# Shaping a minibinder for acetyl-CoA carboxylase

The target is a Lacticaseibacillus sequence assigned to acetyl-CoA carboxylase, possibly a single domain of the protein.

Target sequence: MDKIELSKYSQVIYARAQELFTKHRNTRYWLTVVNERYDQQFNFFFNIVPRGQRHKSIPLHTLERYSLPLLERTVAELRSVLPVTYEFVGFTGMTWPESGRVIQYRREFDE

The binder is a small helical protein of 71 residues.

Starting design: NGNEILNHVQAVKLAKELLKELGITDKEEIKWIIAQLIKELDKKPELTYSEFMEIFPRILAEAKEQFEDDQ

Folding the sequences together gives this model.
């Protein structure tokens, strides 16, 4: 299977990230997922750091359906098509409901 | 008092209330500021009010640099 079927949530995030993920060799890219507990939403940011330039963090999407199982599936889908490091902010002490693994602050692409 | 303890929800609520008072209404800027606050809260699960008042102005200063081109 060369590509999994993406949910509507993953498709929106992927499409917006692709516009920004120009894959320049001298540029670092990573994705941040923020657990905003007050408004119960997950905010996605795409980070761009060209060598010698200021870090730019660009809002991609807000997942307003506040479901950790949905987030786990969405992240799994995105990792299959968006090969960058993933950062998880606001998840300290939490575990993924399906895999049972601890949500690490940083998950490298080759993991 | 400056020793009152704020958890994640309380700190984010306070931050959003302060942003309204400061006239910061851009949704993308607000989300960015809140993201930086939550990064600090990952380091410390609870903050005193004094600690919040040390952190939040620094985040606001960083936001001005991040969004300077839009002003």
């Amino acid at each position: 299977m060369d590509k999994i079927e993406l949910s509507k949530y993953s498709q929106v995030i992927y499409a917006r990230a692709q516009e920004l993920f120009t894959k320049h060799r001298n540029t670092r890219y990573w994705l941040t997922v923020v657990n905003e507990r007050y408004d119960q939403q997950f905010n996605f940011f795409f980070n761009i750091v060209p060598r010698g330039q200021r870090h730019k963090s660009i809002p991609l999407h807000t997942l307003e359906r506040y479901s950790l199982p949905l987030l786990e599936r969405t992240v799994a889908e995105l990792r299959s098509v968006l090969p960058v490091t993933y950062e998880f902010v606001g998840f300290t002490g939490m575990t993924w409901p399906e895999s049972g693994r601890v949500i690490q602050y940083r998950r490298e692409f080759d993991e | 008092n400056g020793n009152e303890i704020l958890n994640h929800v309380q700190a984010v609520k306070l931050a959003k209330e302060l942003l309204k008072e400061l006239g910061i209404t851009d949704k993308e800027e607000i989300k960015w500021i809140i993201a930086q606050l939550i990064k600090e809260l990952d380091k410390k699960p609870e903050l005193t009010y004094s600690e919040f008042m040390e952190i939040f102005p620094r985040i606001l200063a960083e936001a001005k640099e991040q969004f300077e081109d839009d002003q």

The site is a face of strands carrying the target's V34, F45 and V89, bordered by loops at R37 to D39, R54 to H55 and G90 to T92. The binder's helix 2 lies across the strands, with helix 1 near the target's Y38 and helix 3 near its S57.

Every structure and binding effect described here is computed, not measured. All mutations are in the binder, and each variant is built on the best design so far and compared with it.

## Helix 2 and the flanking loops

What happens with K13→L in helix 1 and D42→Y in helix 2?

Prediction: The variant binds far worse. K13 originally rests against target Y38, while D42 hydrogen bonds to target T92 and the backbone of G90. A bulky ring may be unable to replace that small carboxylate, but the variant has no reliable modelled placement, so the cause is uncertain.

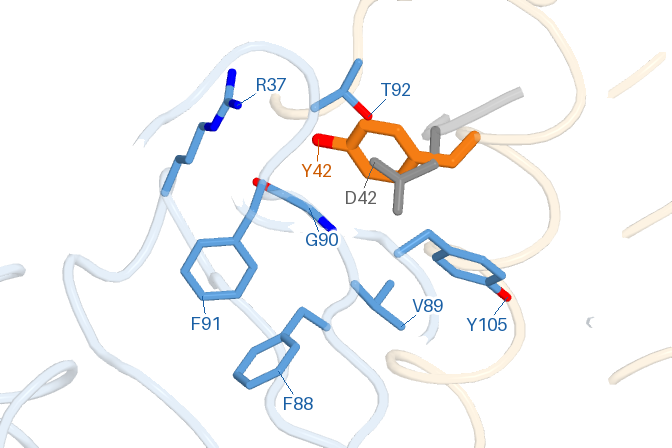
D42→Y near target G90, F91 and T92, with the old side chain gray, the new one orange and the target's residues blue. Each close-up shows one of several predicted models, with close polar atoms joined by dashes; a bond that most other predictions lack is treated as absent in the text.

How do E28→Q, A35→H and D42→E, all in helix 2, fare?

Prediction: Binding gets worse. Q28 still touches target P59, and H35 still meets target V34 and F45. E42 keeps the aspartate's hydrogen bonds and adds another to the backbone of target F91. The contacts show no obvious loss, though a polar histidine may sit poorly on a hydrophobic patch.

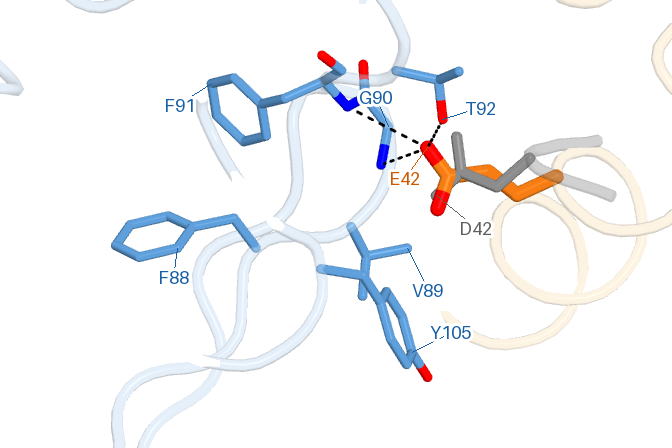
D42→E beside target V89, G90, F91 and T92.

What about K13→M in helix 1, with E28→D and K39→E in helix 2?

Prediction: This combination binds far worse. M13 loses the lysine's contact with target Y38, while D28 stays on target P59. E39 remains against target V89 and gains a hydrogen bond to Y105, but it also puts negative charge near the target's E87. Either the lost contact or the charge reversal could be responsible.

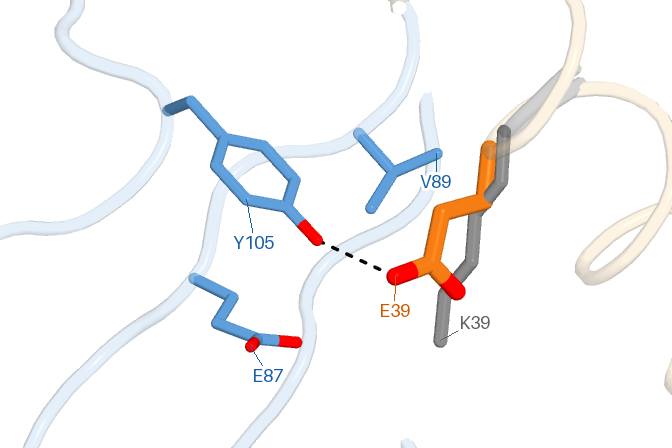
K39→E among target E87, V89 and Y105.

## The strand face and its neighbors

Does anything change with A35→Y in helix 2 and Q66→L in helix 3?

Prediction: Binding stays about the same. Tyrosine reaches beyond the alanine's partners, target V34 and F45, to T32 and V89. However, L66 trades a hydrogen bond to the target's S57 backbone for contact with R54, and binder W32 leaves target F45. Gains and losses may cancel.

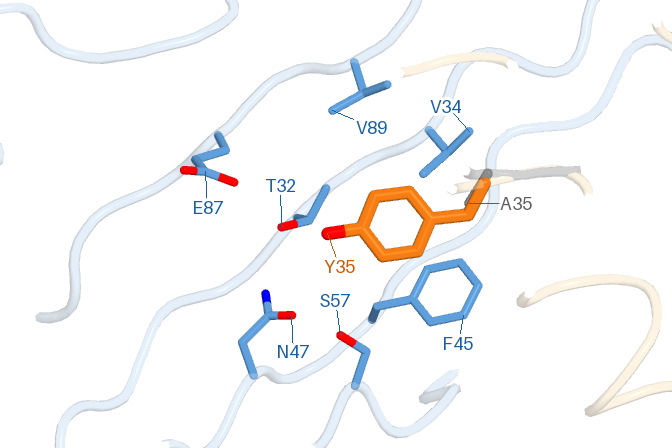
A35→Y over target T32, V34, F45 and V89.

What follows from V12→I in helix 1 and E65→D in helix 3?

Prediction: There is little difference in binding. Isoleucine leans on target Y38 just as valine does. The shorter D65 gives up a salt bridge to target R54 for a hydrogen bond involving backbone, which suggests that this bridge is dispensable.

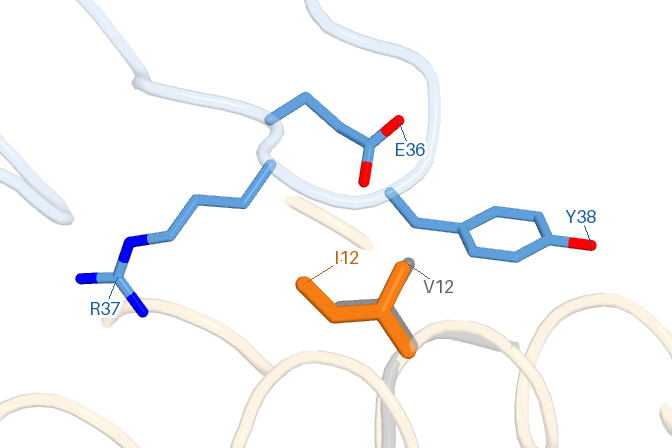
V12→I next to target E36, R37 and Y38.

How does the binder respond to W32→F in helix 2 and Q66→N in helix 3?

Prediction: It binds better, and the variant becomes the best design so far, carrying both mutations forward. F32 covers target F45 and S57 with a smaller ring. N66 keeps the hydrogen bond to the target's S57 backbone, nestles against that residue and adds a backbone hydrogen bond with K56.

Binder F67 now reaches target P59, although binder K16 loses its salt bridge to target E36 and binder I38 slips off target V34. Smaller side chains may let helix 3 settle closer, but neither mutation can be credited alone.

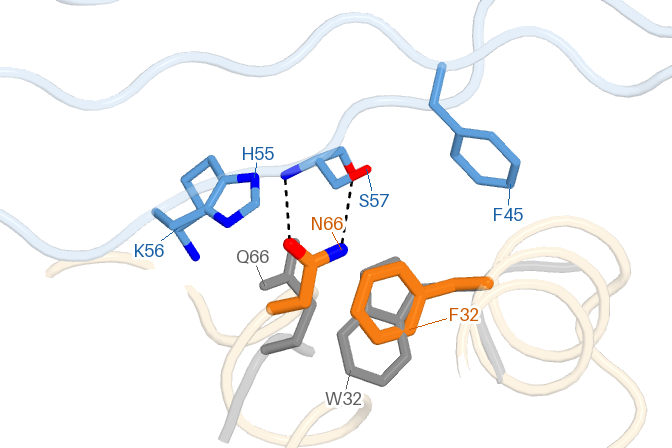
Q66→N and W32→F near target F45, K56 and S57.

## Around the rim of the site

What do V9→K in helix 1 and E28→F in helix 2 do?

Prediction: They leave binding essentially unchanged. K9 lies against target Y38, which V9 only grazes in the current model, but binder K13 and K16 lose that ring. F28 touches target P59 as glutamate does, so the aromatic side chain brings no evident advantage.

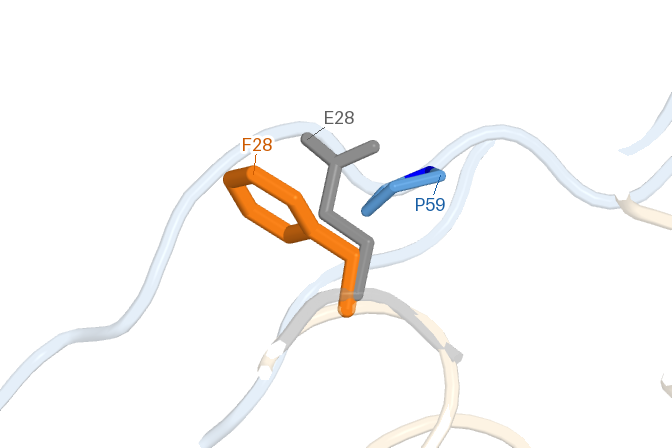
E28→F beside target P59.

And K31→L together with D42→E, both in helix 2?

Prediction: The variant binds about as well. L31 gives up the lysine's contact with target N43 and its hydrogen bond to T62, meeting the hydrophobic F45 instead. E42 retains the bonds to target G90 and T92 and adds backbone bonds along that loop. Glutamate therefore seems tolerable here, and may not explain the earlier setback alongside Q28 and H35.

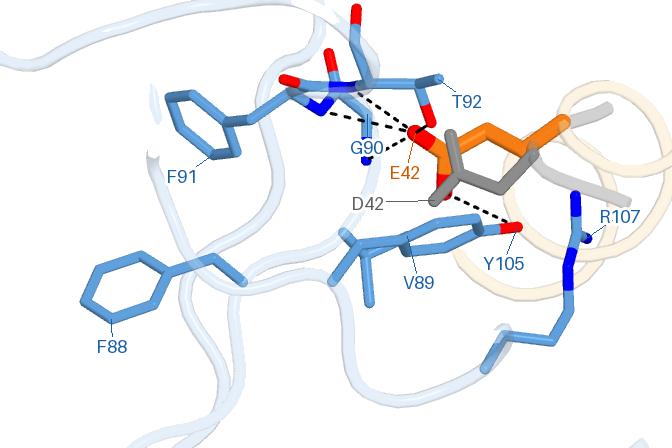
D42→E facing target G90, F91 and T92.

What is the effect of I34→L and D42→K in helix 2?

Prediction: Binding is far worse. I34 normally rests on target E36, and D42 bonds to the target's G90 loop, but the variant cannot be placed with confidence. Lysine cannot accept hydrogen bonds as a carboxylate does, making it a plausible cause, though the leucine may contribute.

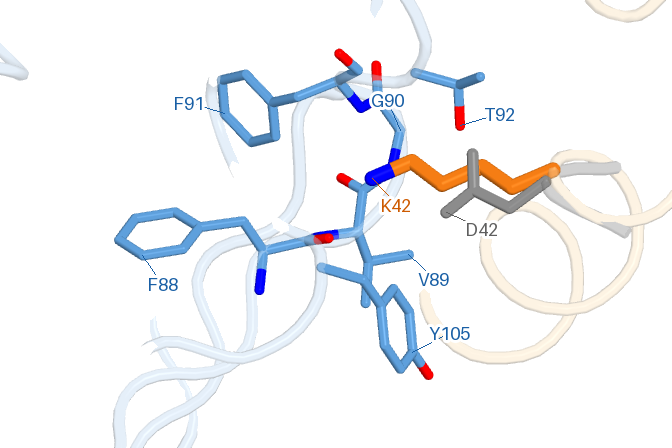
D42→K near target G90, F91 and T92, with the variant laid onto the earlier design's pose.

## The S57 strand and the helix 2 contacts

What if H8→Y in helix 1 accompanies F32→W in helix 2 and N66→Q in helix 3?

Prediction: The design binds worse. Y8 makes fuller contact with target R37 than histidine does, but W32 misses target S57 and Q66 lacks the backbone bond with target K56. Binder F67 leaves target P59, and binder K39 loses a salt bridge to target E87. Since two of these mutations restore starting residues, the result supports the F32 and N66 pairing, with Y8's share unknown.

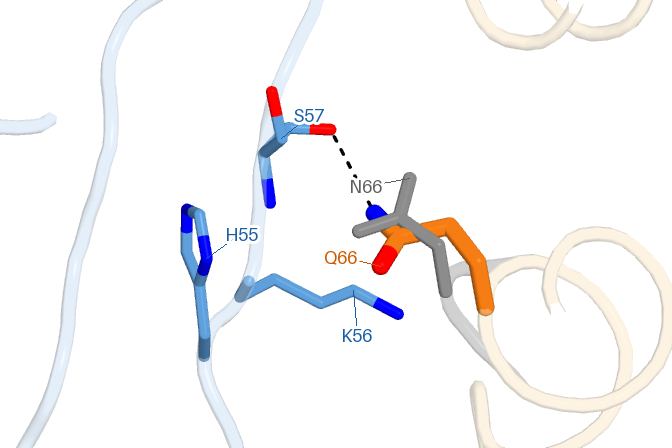
N66→Q alongside target H55, K56 and S57.

How about E28→M in helix 2 and N66→L in helix 3?

Prediction: This pair binds worse. M28 stays on target P59. L66 touches target H55 and bonds to S57 through its main chain, but its side chain cannot hydrogen bond, and the link to target K56 disappears. Binder A35 also leaves target F45. New polar contacts elsewhere apparently fail to compensate.

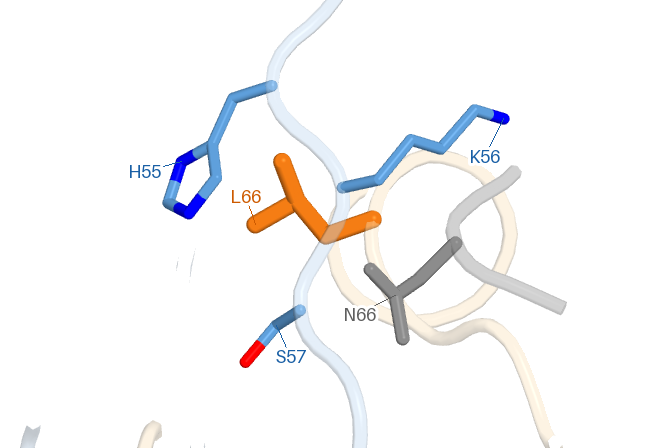
N66→L by target H55, K56 and S57.

What comes of H8→E in helix 1, A35→V in helix 2 and D70→H in the tail?

Prediction: The result is far worse binding, even though E8 gains a salt bridge and a backbone hydrogen bond with target R37. H70 loses the aspartate's salt bridges to target R54 and K56. V35 keeps target V34 and F45, but binder K31, F32 and I34 each lose a contact. Branched valine, a poor helix former, may unsettle helix 2, though the tail is also a suspect.

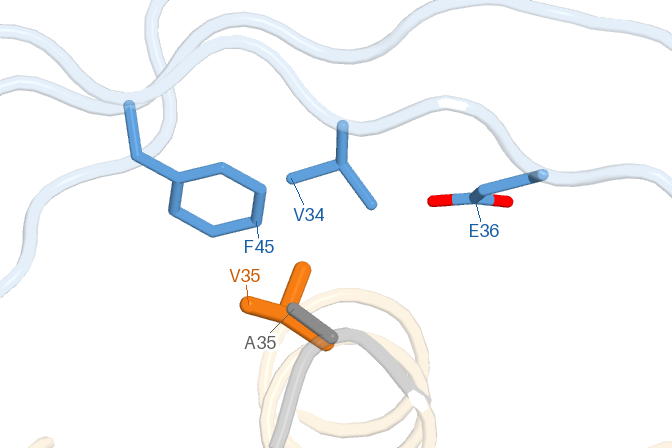
A35→V against target V34, E36 and F45.

Where do E28→F and D42→T in helix 2 lead?

Prediction: They make the design bind worse. F28 stays on target P59, whereas T42 loses the hydrogen bonds to target G90 and T92 and only brushes the latter. F28 also appears in an earlier neutral variant, so the likelier cause is threonine, which is uncharged and probably too short.

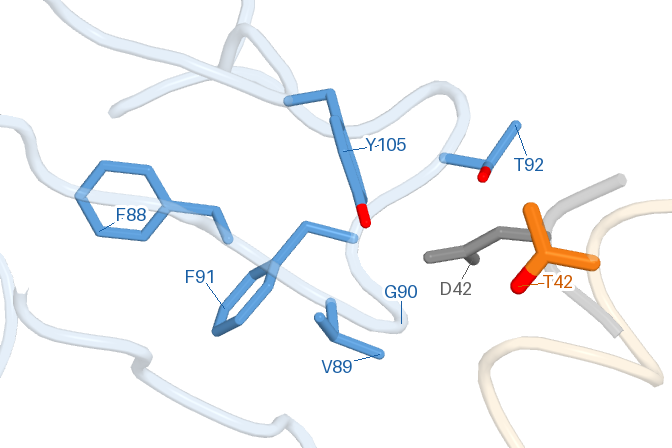
D42→T near target G90, F91 and T92.

## The surface around V34 and F45

What happens when A11→S in helix 1 joins K31→L and A35→Y in helix 2?

Prediction: The variant binds better and becomes the best design so far, with all three mutations kept. L31 loses the hydrogen bond to target T62 but covers both N43 and F45. Y35 spreads across target T32, V34, F45 and V89, where alanine reaches only the middle two. Position 11 has no lasting target contact before or after.

Helix 1 also gains contacts with target E36 and R37, while binder K39 lets go of target E87 and V89. Fuller coverage of the hydrophobic patch is a plausible explanation. Yet L31 and Y35 each appear in an earlier neutral variant, so the benefit may depend on the combination.

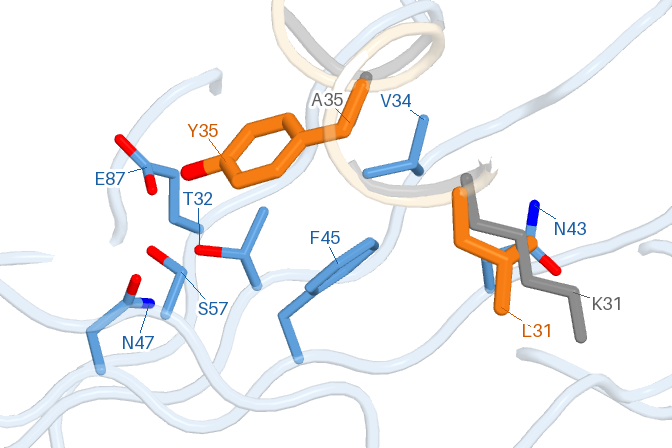
A35→Y and K31→L over target T32, V34, N43 and F45.

How do E28→H and L31→M in helix 2 fare with N66→L in helix 3?

Prediction: Binding is worse. H28 adds contact with target I58 and a hydrogen bond to the S57 backbone, and M31 extends to target P59. However, L66 loses the bonds to target K56 and S57, merely skimming R54 and H55, and binder F67 leaves target P59. Loosening helix 3 may outweigh the additions.

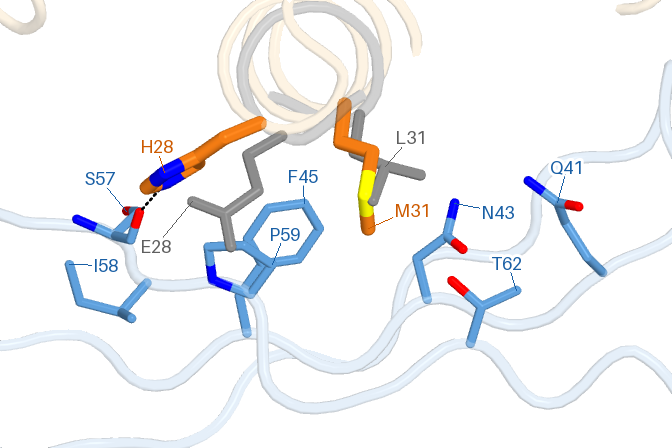
L31→M and E28→H near target N43, F45, S57, I58 and P59.

What about V12→F in helix 1, E65→W in helix 3 and D70→V in the tail?

Prediction: These mutations yield a design that binds worse. F12 keeps the valine's partners, target E36 and Y38, but binder H8 and V9 lose target R37, perhaps because the ring props helix 1 away. W65 rests on target R54, which glutamate hardly reaches in this model. Neither residue at position 70 holds a steady contact.

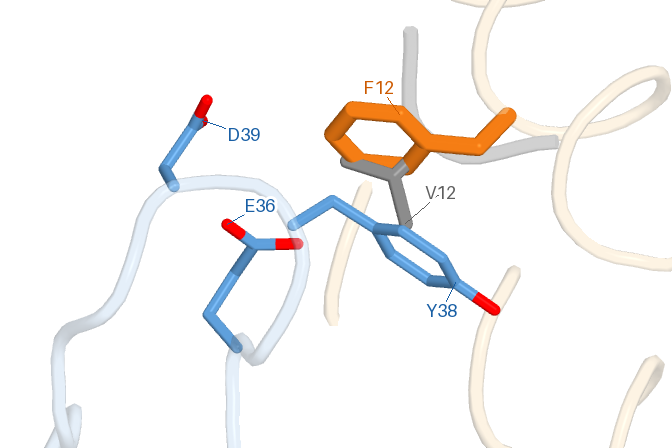
V12→F beside target E36, Y38 and D39.

Does binding shift with H8→Q in helix 1, plus E28→D and Y35→F in helix 2?

Prediction: It holds roughly steady. Q8 keeps the histidine's contacts with target R37 and adds a hydrogen bond to the target's N35 backbone. D28 remains on target P59. F35 covers the same target residues as tyrosine, suggesting that the ring matters more than the hydroxyl.

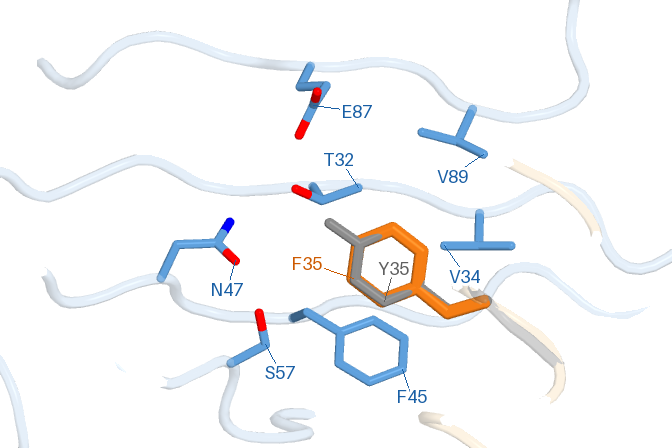
Y35→F over target T32, V34, F45 and V89.

What do I38→L in helix 2 and N66→M in helix 3 bring?

Prediction: The variant binds far worse. L38 keeps target E36 but loses V34 and V89, so branching appears to matter even at equal size. M66 touches target K56 without the asparagine's hydrogen bonds, and helix 1 loses contacts with target E36 and R37. Binder Y35 gains hydrogen bonds to target T32 and N47, which does not offset the losses. Either mutation, or both, could be the cause.

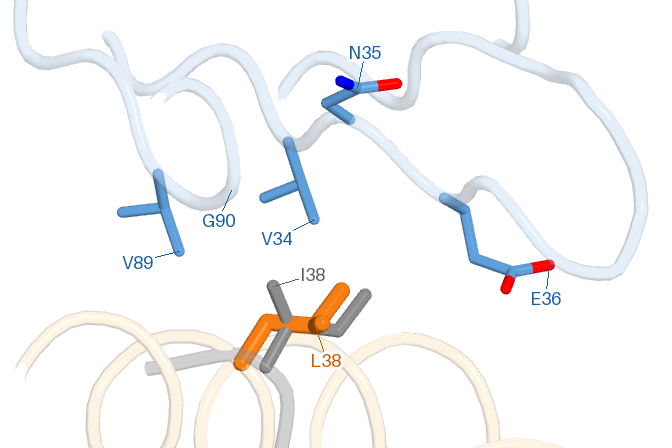
I38→L among target V34, E36 and V89.

## What the target asks of a binder

The overall best design carries A11→S, K31→L, W32→F, A35→Y and Q66→N. It is predicted to bind far better than the start, with a confidently modelled interface.

Final design: NGNEILNHVQSVKLAKELLKELGITDKEEILFIIYQLIKELDKKPELTYSEFMEIFPRILAEAKENFEDDQ

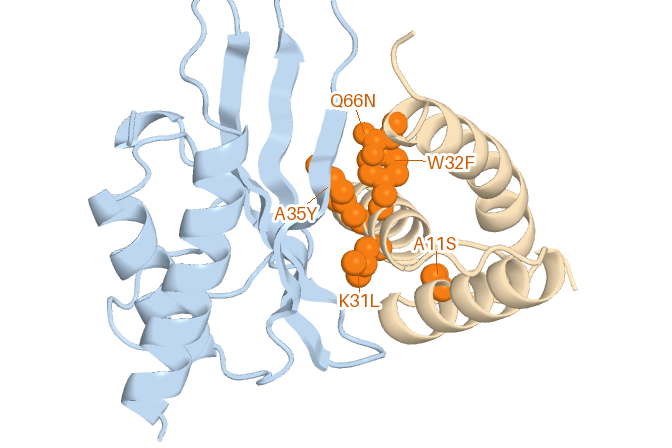
The whole final complex, with the target pale blue, the binder pale orange and side chains that differ from the start as orange spheres.

Because mutations come in groups, preferences at single positions remain inferences. The predictions favor a hydrophobic face on helix 2: leucine at 31 and phenylalanine at 32 against target F45, tyrosine or phenylalanine at 35 across the strands, and isoleucine at 38 on target V34 and V89.

Polar contacts flank that face. The predictions favor an acid at binder position 42 for the target's G90 to T92 loop, and asparagine at 66 for the backbone of target K56 and S57. Helix 1 does well with histidine or glutamine at 8 for target R37, valine or isoleucine at 12, and K13 and K16 beside target Y38. Position 28 appears more forgiving.

The predictions argue against tyrosine, lysine or threonine at 42, histidine or valine at 35, leucine at 38, a bulky ring at 12, and hydrophobic replacements for N66. Extra hydrogen bonds or salt bridges do not rescue predicted binding in variants that give up the central packing.